# Minibinder changes against a divalent cation tolerance protein

The target is the divalent cation tolerance protein from Alphaproteobacteria.

Target sequence: MSLPSPETALFHGEPAYRVAVQVPEADEARLRAAILAADSLKYGDYDSVTFTTQPGIQRYRSLGTGRNAPSGGVVEVPCAELAFLVPRDPAVLTQVLQAIHQVHPYEEPVVVVTEALRTRHVPGSVEDNPNKFWNRPEADWVPGDLRTAGPAGDKS

Starting binder sequence: RRRPLTPAERRARLEELMESFFGEALAAGSPNSVDGIAEGFLAVFKEPDLQELIRARAAEVREEVLRQ

Backbone model:
Amino acid sequence: MSLPSPETALFHGEPAYRVAVQVPEADEARLRAAILAADSLKYGDYDSVTFTTQPGIQRYRSLGTGRNAPSGGVVEVPCAELAFLVPRDPAVLTQVLQAIHQVHPYEEPVVVVTEALRTRHVPGSVEDNPNKFWNRPEADWVPGDLRTAGPAGDKS
Amino acid sequence: RRRPLTPAERRARLEELMESFFGEALAAGSPNSVDGIAEGFLAVFKEPDLQELIRARAAEVREEVLRQ
Repeated sequence: MSLPSPETALFHGEPAYRVAVQVPEADEARLRAAILAADSLKYGDYDSVTFTTQPGIQRYRSLGTGRNAPSGGVVEVPCAELAFLVPRDPAVLTQVLQAIHQVHPYEEPVVVVTEALRTRHVPGSVEDNPNKFWNRPEADWVPGDLRTAGPAGDKS
Repeated sequence: RRRPLTPAERRARLEELMESFFGEALAAGSPNSVDGIAEGFLAVFKEPDLQELIRARAAEVREEVLRQ
């Protein structure tokens, strides 16, 4: 059963796959580079759209049936999650998953794929919306050292 | 179904990616990021001419980072 595809004056739905990969922090850049080499991760007027968490704690115990010796107990390692959306196209998904498996440091990477709906904004629909960044003063959302008129000056 | 990129299109895609990713590494001043990025590209762009391009560009960027 497919996900609904809601539509309003503000947005419409688009089918996608959501991919989430658990990865050590030291390997994140290599993983992200390989993913983007496989697909541009286009999202409307943007590409390269990914999200990486701060590291959490990945836990596992090696059973000794693969390359690692049995670990005796549960091992805890710092690990981030890198998540992104690819088009709902199995060939694209396969290429991206192949890139992940090529560069991921683990024998068994933790990779989850889910069918997803993503939303796409309707251009022009929110031009006067007071919550949008182009209608807000920089002081409300830009750190002081990045503001065009802040104490540190323009750093762009 | 996407069509495969032509060799020229694949090279152009790689050059775009290298500009973006190595630009990030230069801004961060991180030679280890340069190496990681290059390894990621090498895993996907297997053509020998593209492999040479990645390695050459990574070497240039790594030297520039170290000069900072």

All structures and binding outcomes here are computed predictions, not measurements.

## Helix 2 and the target's alanines

Q: Up, down or flat: how does changing binder glycine 40 to arginine affect predicted binding?

A: Down, sharply. Gly40, in the binder's helix 2, lightly touches target Arg30, Ala33, Ala34 and Val103. With arginine there, the binder cannot be placed reliably on the target. Glycine probably lets the helix approach so closely that a long side chain has nowhere to go. The starting design remains the current lead.

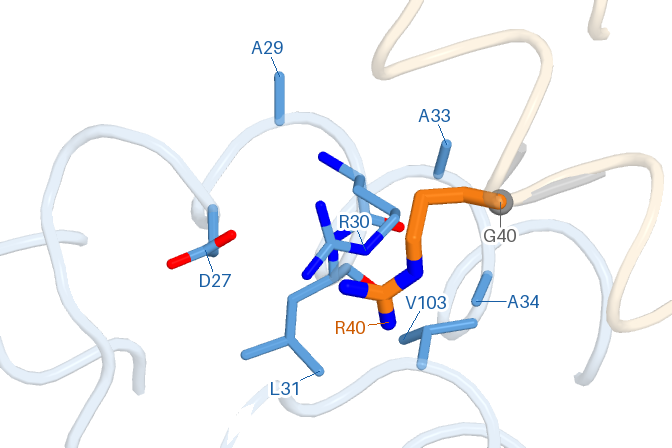
Binder glycine 40 (gray) to arginine (orange), overlaid on the earlier pose, with target residues including Arg30, Ala33, Ala34 and Val103 in blue. Only one of the repeated predictions is pictured each time, with dashes for its possible hydrogen bonds; a bond that most other predictions lack is treated as absent in the text.

Q: How would you characterize the predicted effect of binder valine 44 to alanine?

A: Very unfavorable: modelled binding suffers badly. Val44, further along helix 2, rests against target Ala34, Ala37 and Ala38, and the mutant has no dependable bound arrangement. Those alanines offer only methyl groups, so the binder likely needs valine's branches to fill the space between them.

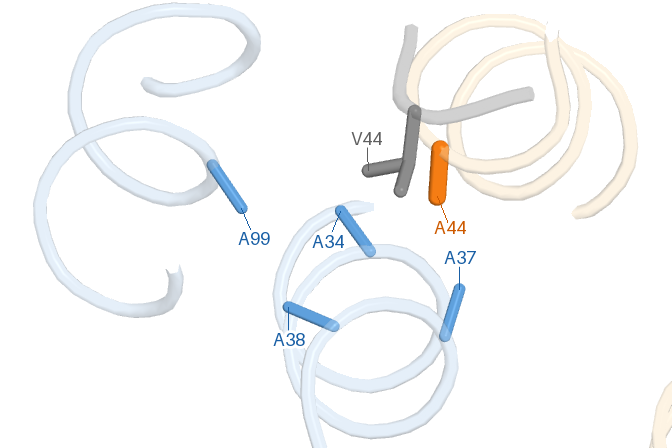
Binder valine 44 to alanine, beside target Ala34, Ala37, Ala38 and Ala99.

Q: What is the computed binding verdict on binder leucine 42 to glutamine?

A: Favorable: stronger predicted binding. Neither residue at this helix 2 position keeps a contact with the target, so the contacts do not explain the gain. The mutant becomes the current lead, carrying Gln42 forward.

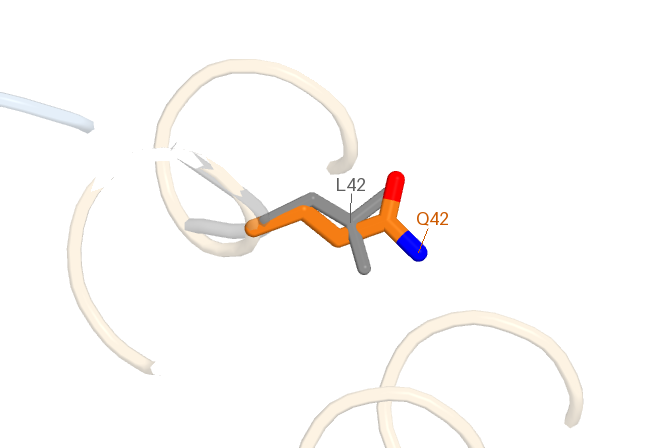
Binder leucine 42 to glutamine, with no target residue near enough to draw.

Q: Is the mutant with binder isoleucine 37 to phenylalanine expected to outperform the current lead?

A: No, it underperforms, and the change is dropped. Ile37 in helix 2 grazes target Ala29, Arg30 and Ala33, while phenylalanine sits more firmly against the two alanines. However, binder Phe21 loses its packing with target Arg32 and Ala33, and binder Glu24 loses its salt bridge to that arginine. The larger ring seems to gain local contact at the expense of helix 1.

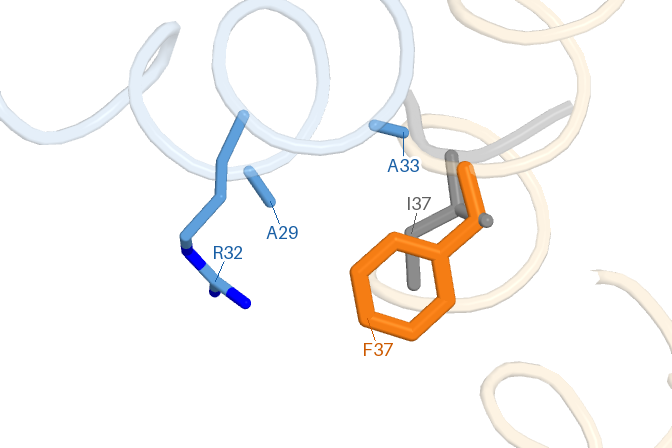
Binder isoleucine 37 to phenylalanine, beside target Ala29, Arg32 and Ala33.

## Both helices and the opening loop

Q: Does changing binder leucine 17 to valine together with valine 44 to phenylalanine weaken predicted binding?

A: Yes, greatly. Leu17 in helix 1 lies against target Leu36 and Ala37, and binder Val44 against target Ala34 and Ala37. The double mutant yields no trustworthy complex. Shortening one side chain may leave a gap and enlarging the other may cause crowding, but their effects cannot be separated.

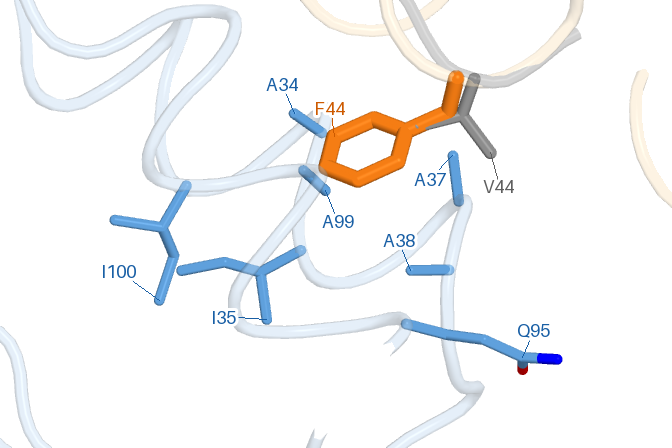
Binder valine 44 to phenylalanine, overlaid on the earlier pose near target Ala34, Ala37, Ala38 and Ala99.

Q: Does modelled binding go up, go down or stay flat with binder proline 4 to glutamate and asparagine 32 to glutamine?

A: It goes up. Position 4 is in the opening loop and position 32 in helix 2, and neither consistently meets the target before or after. The contacts give no reason for the gain, and neither change can be credited alone. Both join Gln42 in the current lead.

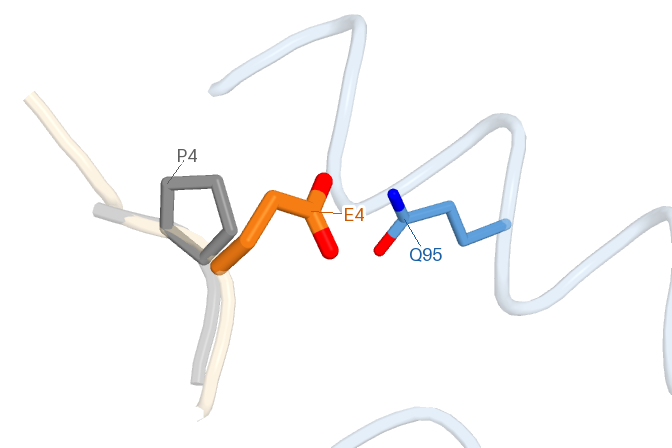
Binder proline 4 to glutamate, shown with target Gln95.

## Around target Ala29 and Arg32

Q: What kind of effect is binder isoleucine 37 to glutamine predicted to have on binding?

A: A strongly unfavorable one. Glutamine still brushes target Ala29 and Ala33, losing only isoleucine's faint contact with target Arg30. That difference hardly accounts for so large a drop. A plausible cause is that the polar amide finds no hydrogen-bond partner among the alanine methyl groups.

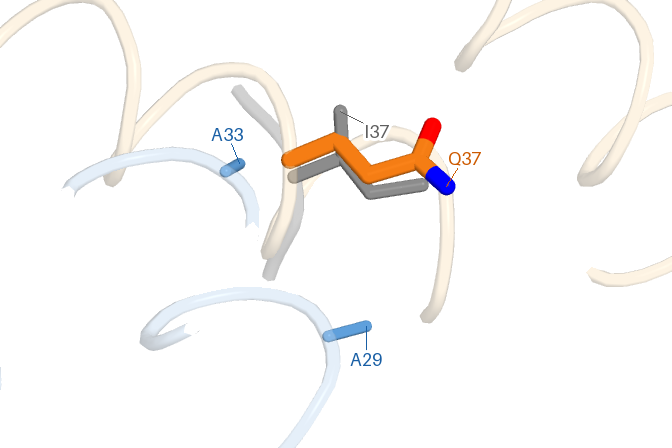
Binder isoleucine 37 to glutamine, beside target Ala29 and Ala33.

Q: What is the verdict on binder glutamate 24 to lysine?

A: Unfavorable: much weaker predicted binding. Glu24 in helix 1 forms a salt bridge with target Arg32, and with lysine the binder's placement becomes uncertain. Reversing the charge presumably turns an attraction into repulsion between two positive groups.

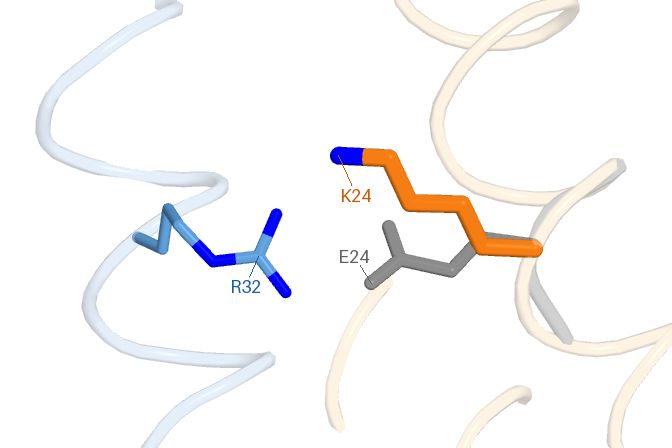
Binder glutamate 24 to lysine, overlaid on the earlier pose near target Arg32.

Q: Does the mutant with binder glutamate 24 to glutamine beat the current lead in modelled binding?

A: No, it falls far short. Glutamine has nearly glutamate's shape but no charge, and the salt bridge with target Arg32 dwindles to a slight touch. Taken with the lysine mutant, this suggests that avoiding repulsion is not enough: the negative charge itself matters.

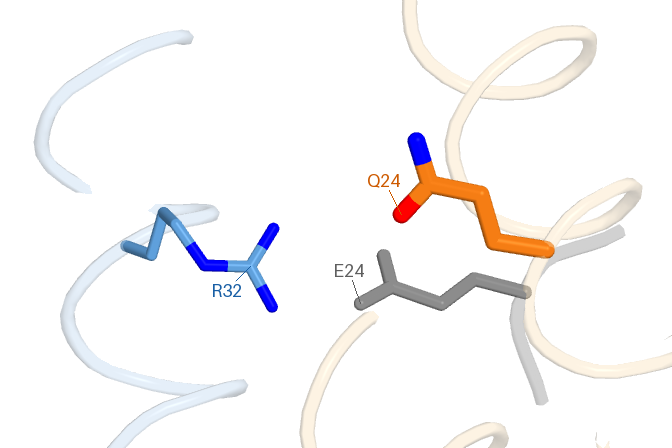
Binder glutamate 24 to glutamine, beside target Arg32.

## Over target Ala37

Q: Is binder phenylalanine 45 to isoleucine expected to weaken binding?

A: Yes, severely. Phe45, in the loop after helix 2, leans on target Ala37, and the mutant finds no convincing position on the target. Isoleucine is also hydrophobic, so the ring's reach or flat face is probably what counts.

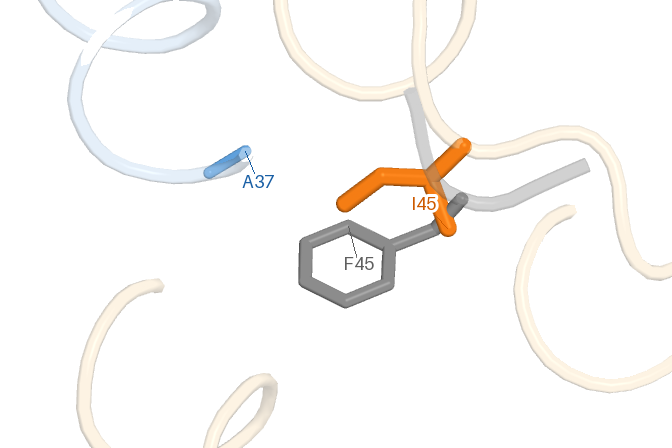
Binder phenylalanine 45 to isoleucine, overlaid on the earlier pose near target Ala37.

Q: Up, down or flat: where does predicted binding go with binder valine 44 to threonine plus phenylalanine 45 to tryptophan?

A: Far down. The original pair covers target Ala34 and Ala37, whereas the new pair gives no reliable complex. Threonine brings a hydroxyl to a nonpolar patch, and tryptophan brings a bulkier ring. Either or both could be responsible.

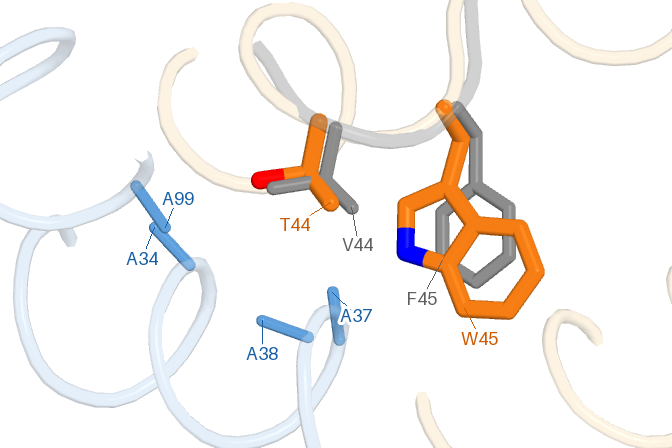
Binder valine 44 to threonine and phenylalanine 45 to tryptophan, overlaid on the earlier pose near target Ala34, Ala37, Ala38 and Ala99.

## Helix 2 beside target Ala29

Q: How would you describe the computed effect of binder isoleucine 37 to valine?

A: Unfavorable: predicted binding suffers. Valine, one carbon smaller, keeps light contact with target Ala29 and Ala33 but no longer reaches target Arg30. Like phenylalanine, it costs less than glutamine, which suggests that nonpolar character matters most here and that size refines the fit.

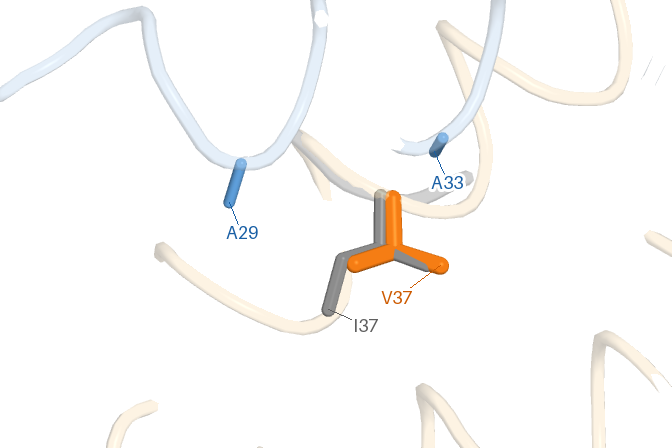
Binder isoleucine 37 to valine, beside target Ala29 and Ala33.

Q: What is the binding verdict on binder serine 33 to methionine?

A: Favorable: modelled binding is stronger. Ser33 in helix 2 has no lasting contact with the target, while methionine just reaches target Ala29. Its flexible, nonpolar side chain may extend the covered surface, although so light a contact is thin evidence. Met33 joins the current lead.

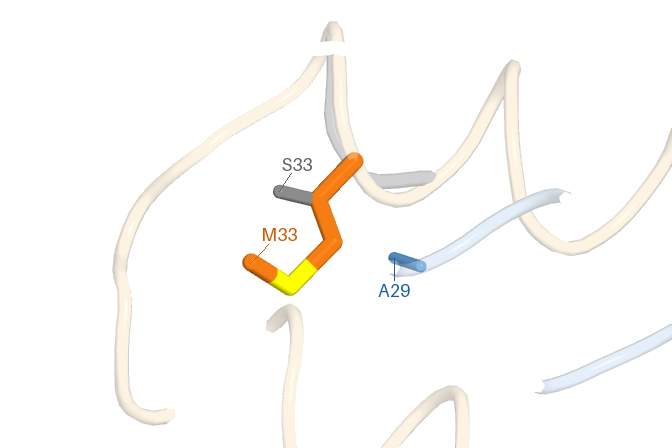
Binder serine 33 to methionine, beside target Ala29.

Q: Is the mutant with binder isoleucine 37 to lysine predicted to outperform the current lead?

A: No, it underperforms by a wide margin. Isoleucine skims target Ala29, Arg30 and Ala33, but with lysine no well-defined complex emerges. A positive charge likely fits poorly over alanines and near target Arg30 and Arg32, in keeping with this position's apparent preference for nonpolar residues.

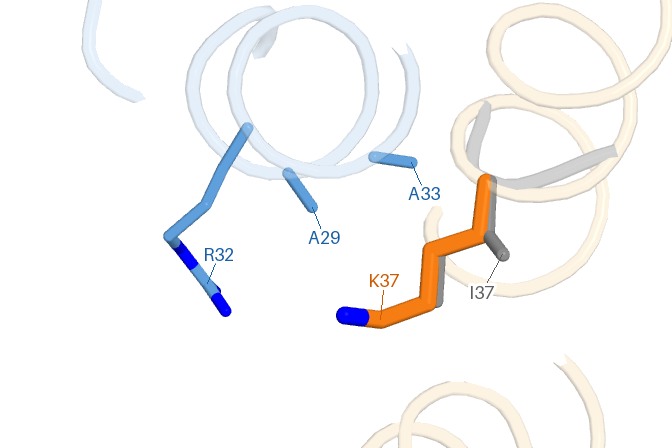
Binder isoleucine 37 to lysine, overlaid on the earlier pose near target Ala29, Arg32 and Ala33.

## The middle of the target helix

Q: Does binder glycine 40 to tryptophan weaken computed binding?

A: Yes, drastically. Glycine sits close to target Arg30, Ala33, Ala34 and Val103, and the mutant cannot be positioned with any certainty. Arginine and tryptophan differ in chemistry but share bulk and fare alike, which points to a lack of room.

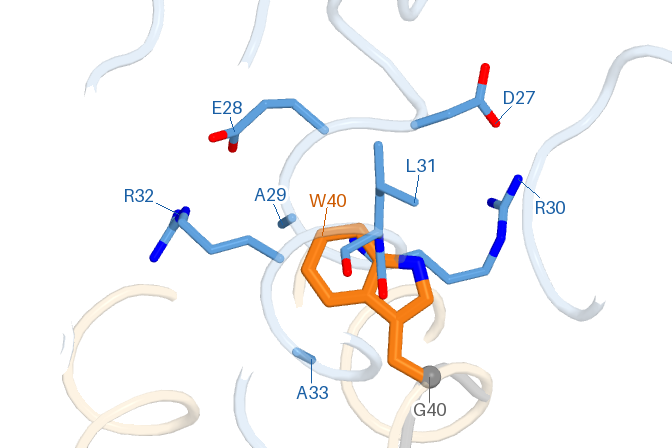
Binder glycine 40 to tryptophan, overlaid on the earlier pose near target Ala29, Arg30, Arg32 and Ala33.

Q: Is expected binding up, down or flat after changing binder phenylalanine 21 to aspartate and alanine 43 to tyrosine?

A: Down, steeply. Phe21 in helix 1 nestles against target Arg32, Ala33 and Leu36, while binder Ala43 in helix 2 grazes target Gln102 and Val103. The mutant's bound arrangement is unresolved. Aspartate could in principle pair with the arginine, but it gives up a broad nonpolar surface, and tyrosine may be too large. The loss cannot be assigned to either alone.

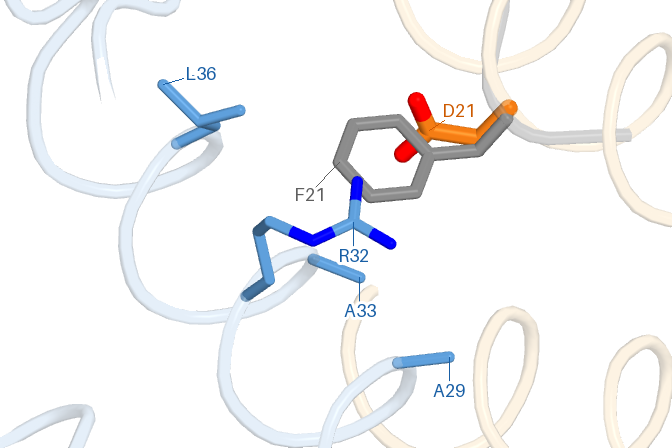
Binder phenylalanine 21 to aspartate, overlaid on the earlier pose near target Ala29, Arg32, Ala33 and Leu36.

Q: How would you characterize binder valine 44 to alanine, now made in the current lead?

A: Highly unfavorable again: predicted binding suffers greatly. Valine's packing against target Ala34 and Ala37 shrinks to a faint touch on Ala37. Binder Glu39 gains a salt bridge with target Arg30, but this apparently cannot make up for the lost nonpolar contact. The binder keeps Val44.

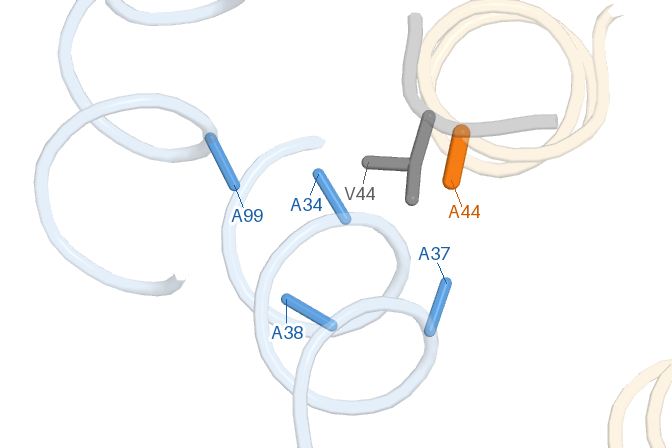
Binder valine 44 to alanine, shown with target Ala34, Ala37, Ala38 and Ala99.

## The whole interface

The best design overall carries four changes: proline 4 to glutamate, asparagine 32 to glutamine, serine 33 to methionine and leucine 42 to glutamine. It is predicted to bind far better than the starting design, and its interface is modelled with confidence.

Final binder sequence: RRRELTPAERRARLEELMESFFGEALAAGSPQMVDGIAEGFQAVFKEPDLQELIRARAAEVREEVLRQ

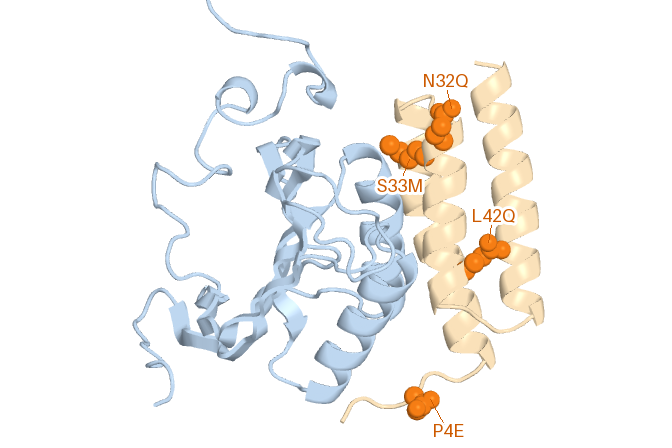
The final complex, with the target in pale blue, the binder in pale orange and the side chains that differ from the start as orange spheres.

The predictions favor a closely fitted nonpolar surface over the target's alanine-rich helix. Binder Leu17, Phe21, Phe41, Val44 and Phe45 supply it, covering target Ala33, Ala34, Leu36 and Ala37. Single changes support valine at binder position 44 and phenylalanine at 45. Positions 17 and 21 change only in double mutants, and 41 is untested. Alongside these, the predictions favor glycine at 40 and a medium-sized nonpolar residue at 37, where isoleucine is the best of those tried.

Around this patch, they favor a negative charge at binder position 24, facing target Arg32. The model also retains a salt bridge from binder Arg2 to target Asp39, a hydrogen bond from binder Arg13 to the backbone of target Leu36, and contact between binder Glu39 and target Arg30, though no mutant alters those binder residues.

The predictions argue against bulk at binder position 40, polar or positive side chains at 37, shrinking 44, and removing the ring at 45 or the charge at 24. They favor preserving that core and varying positions with little or no target contact, where all the retained changes lie.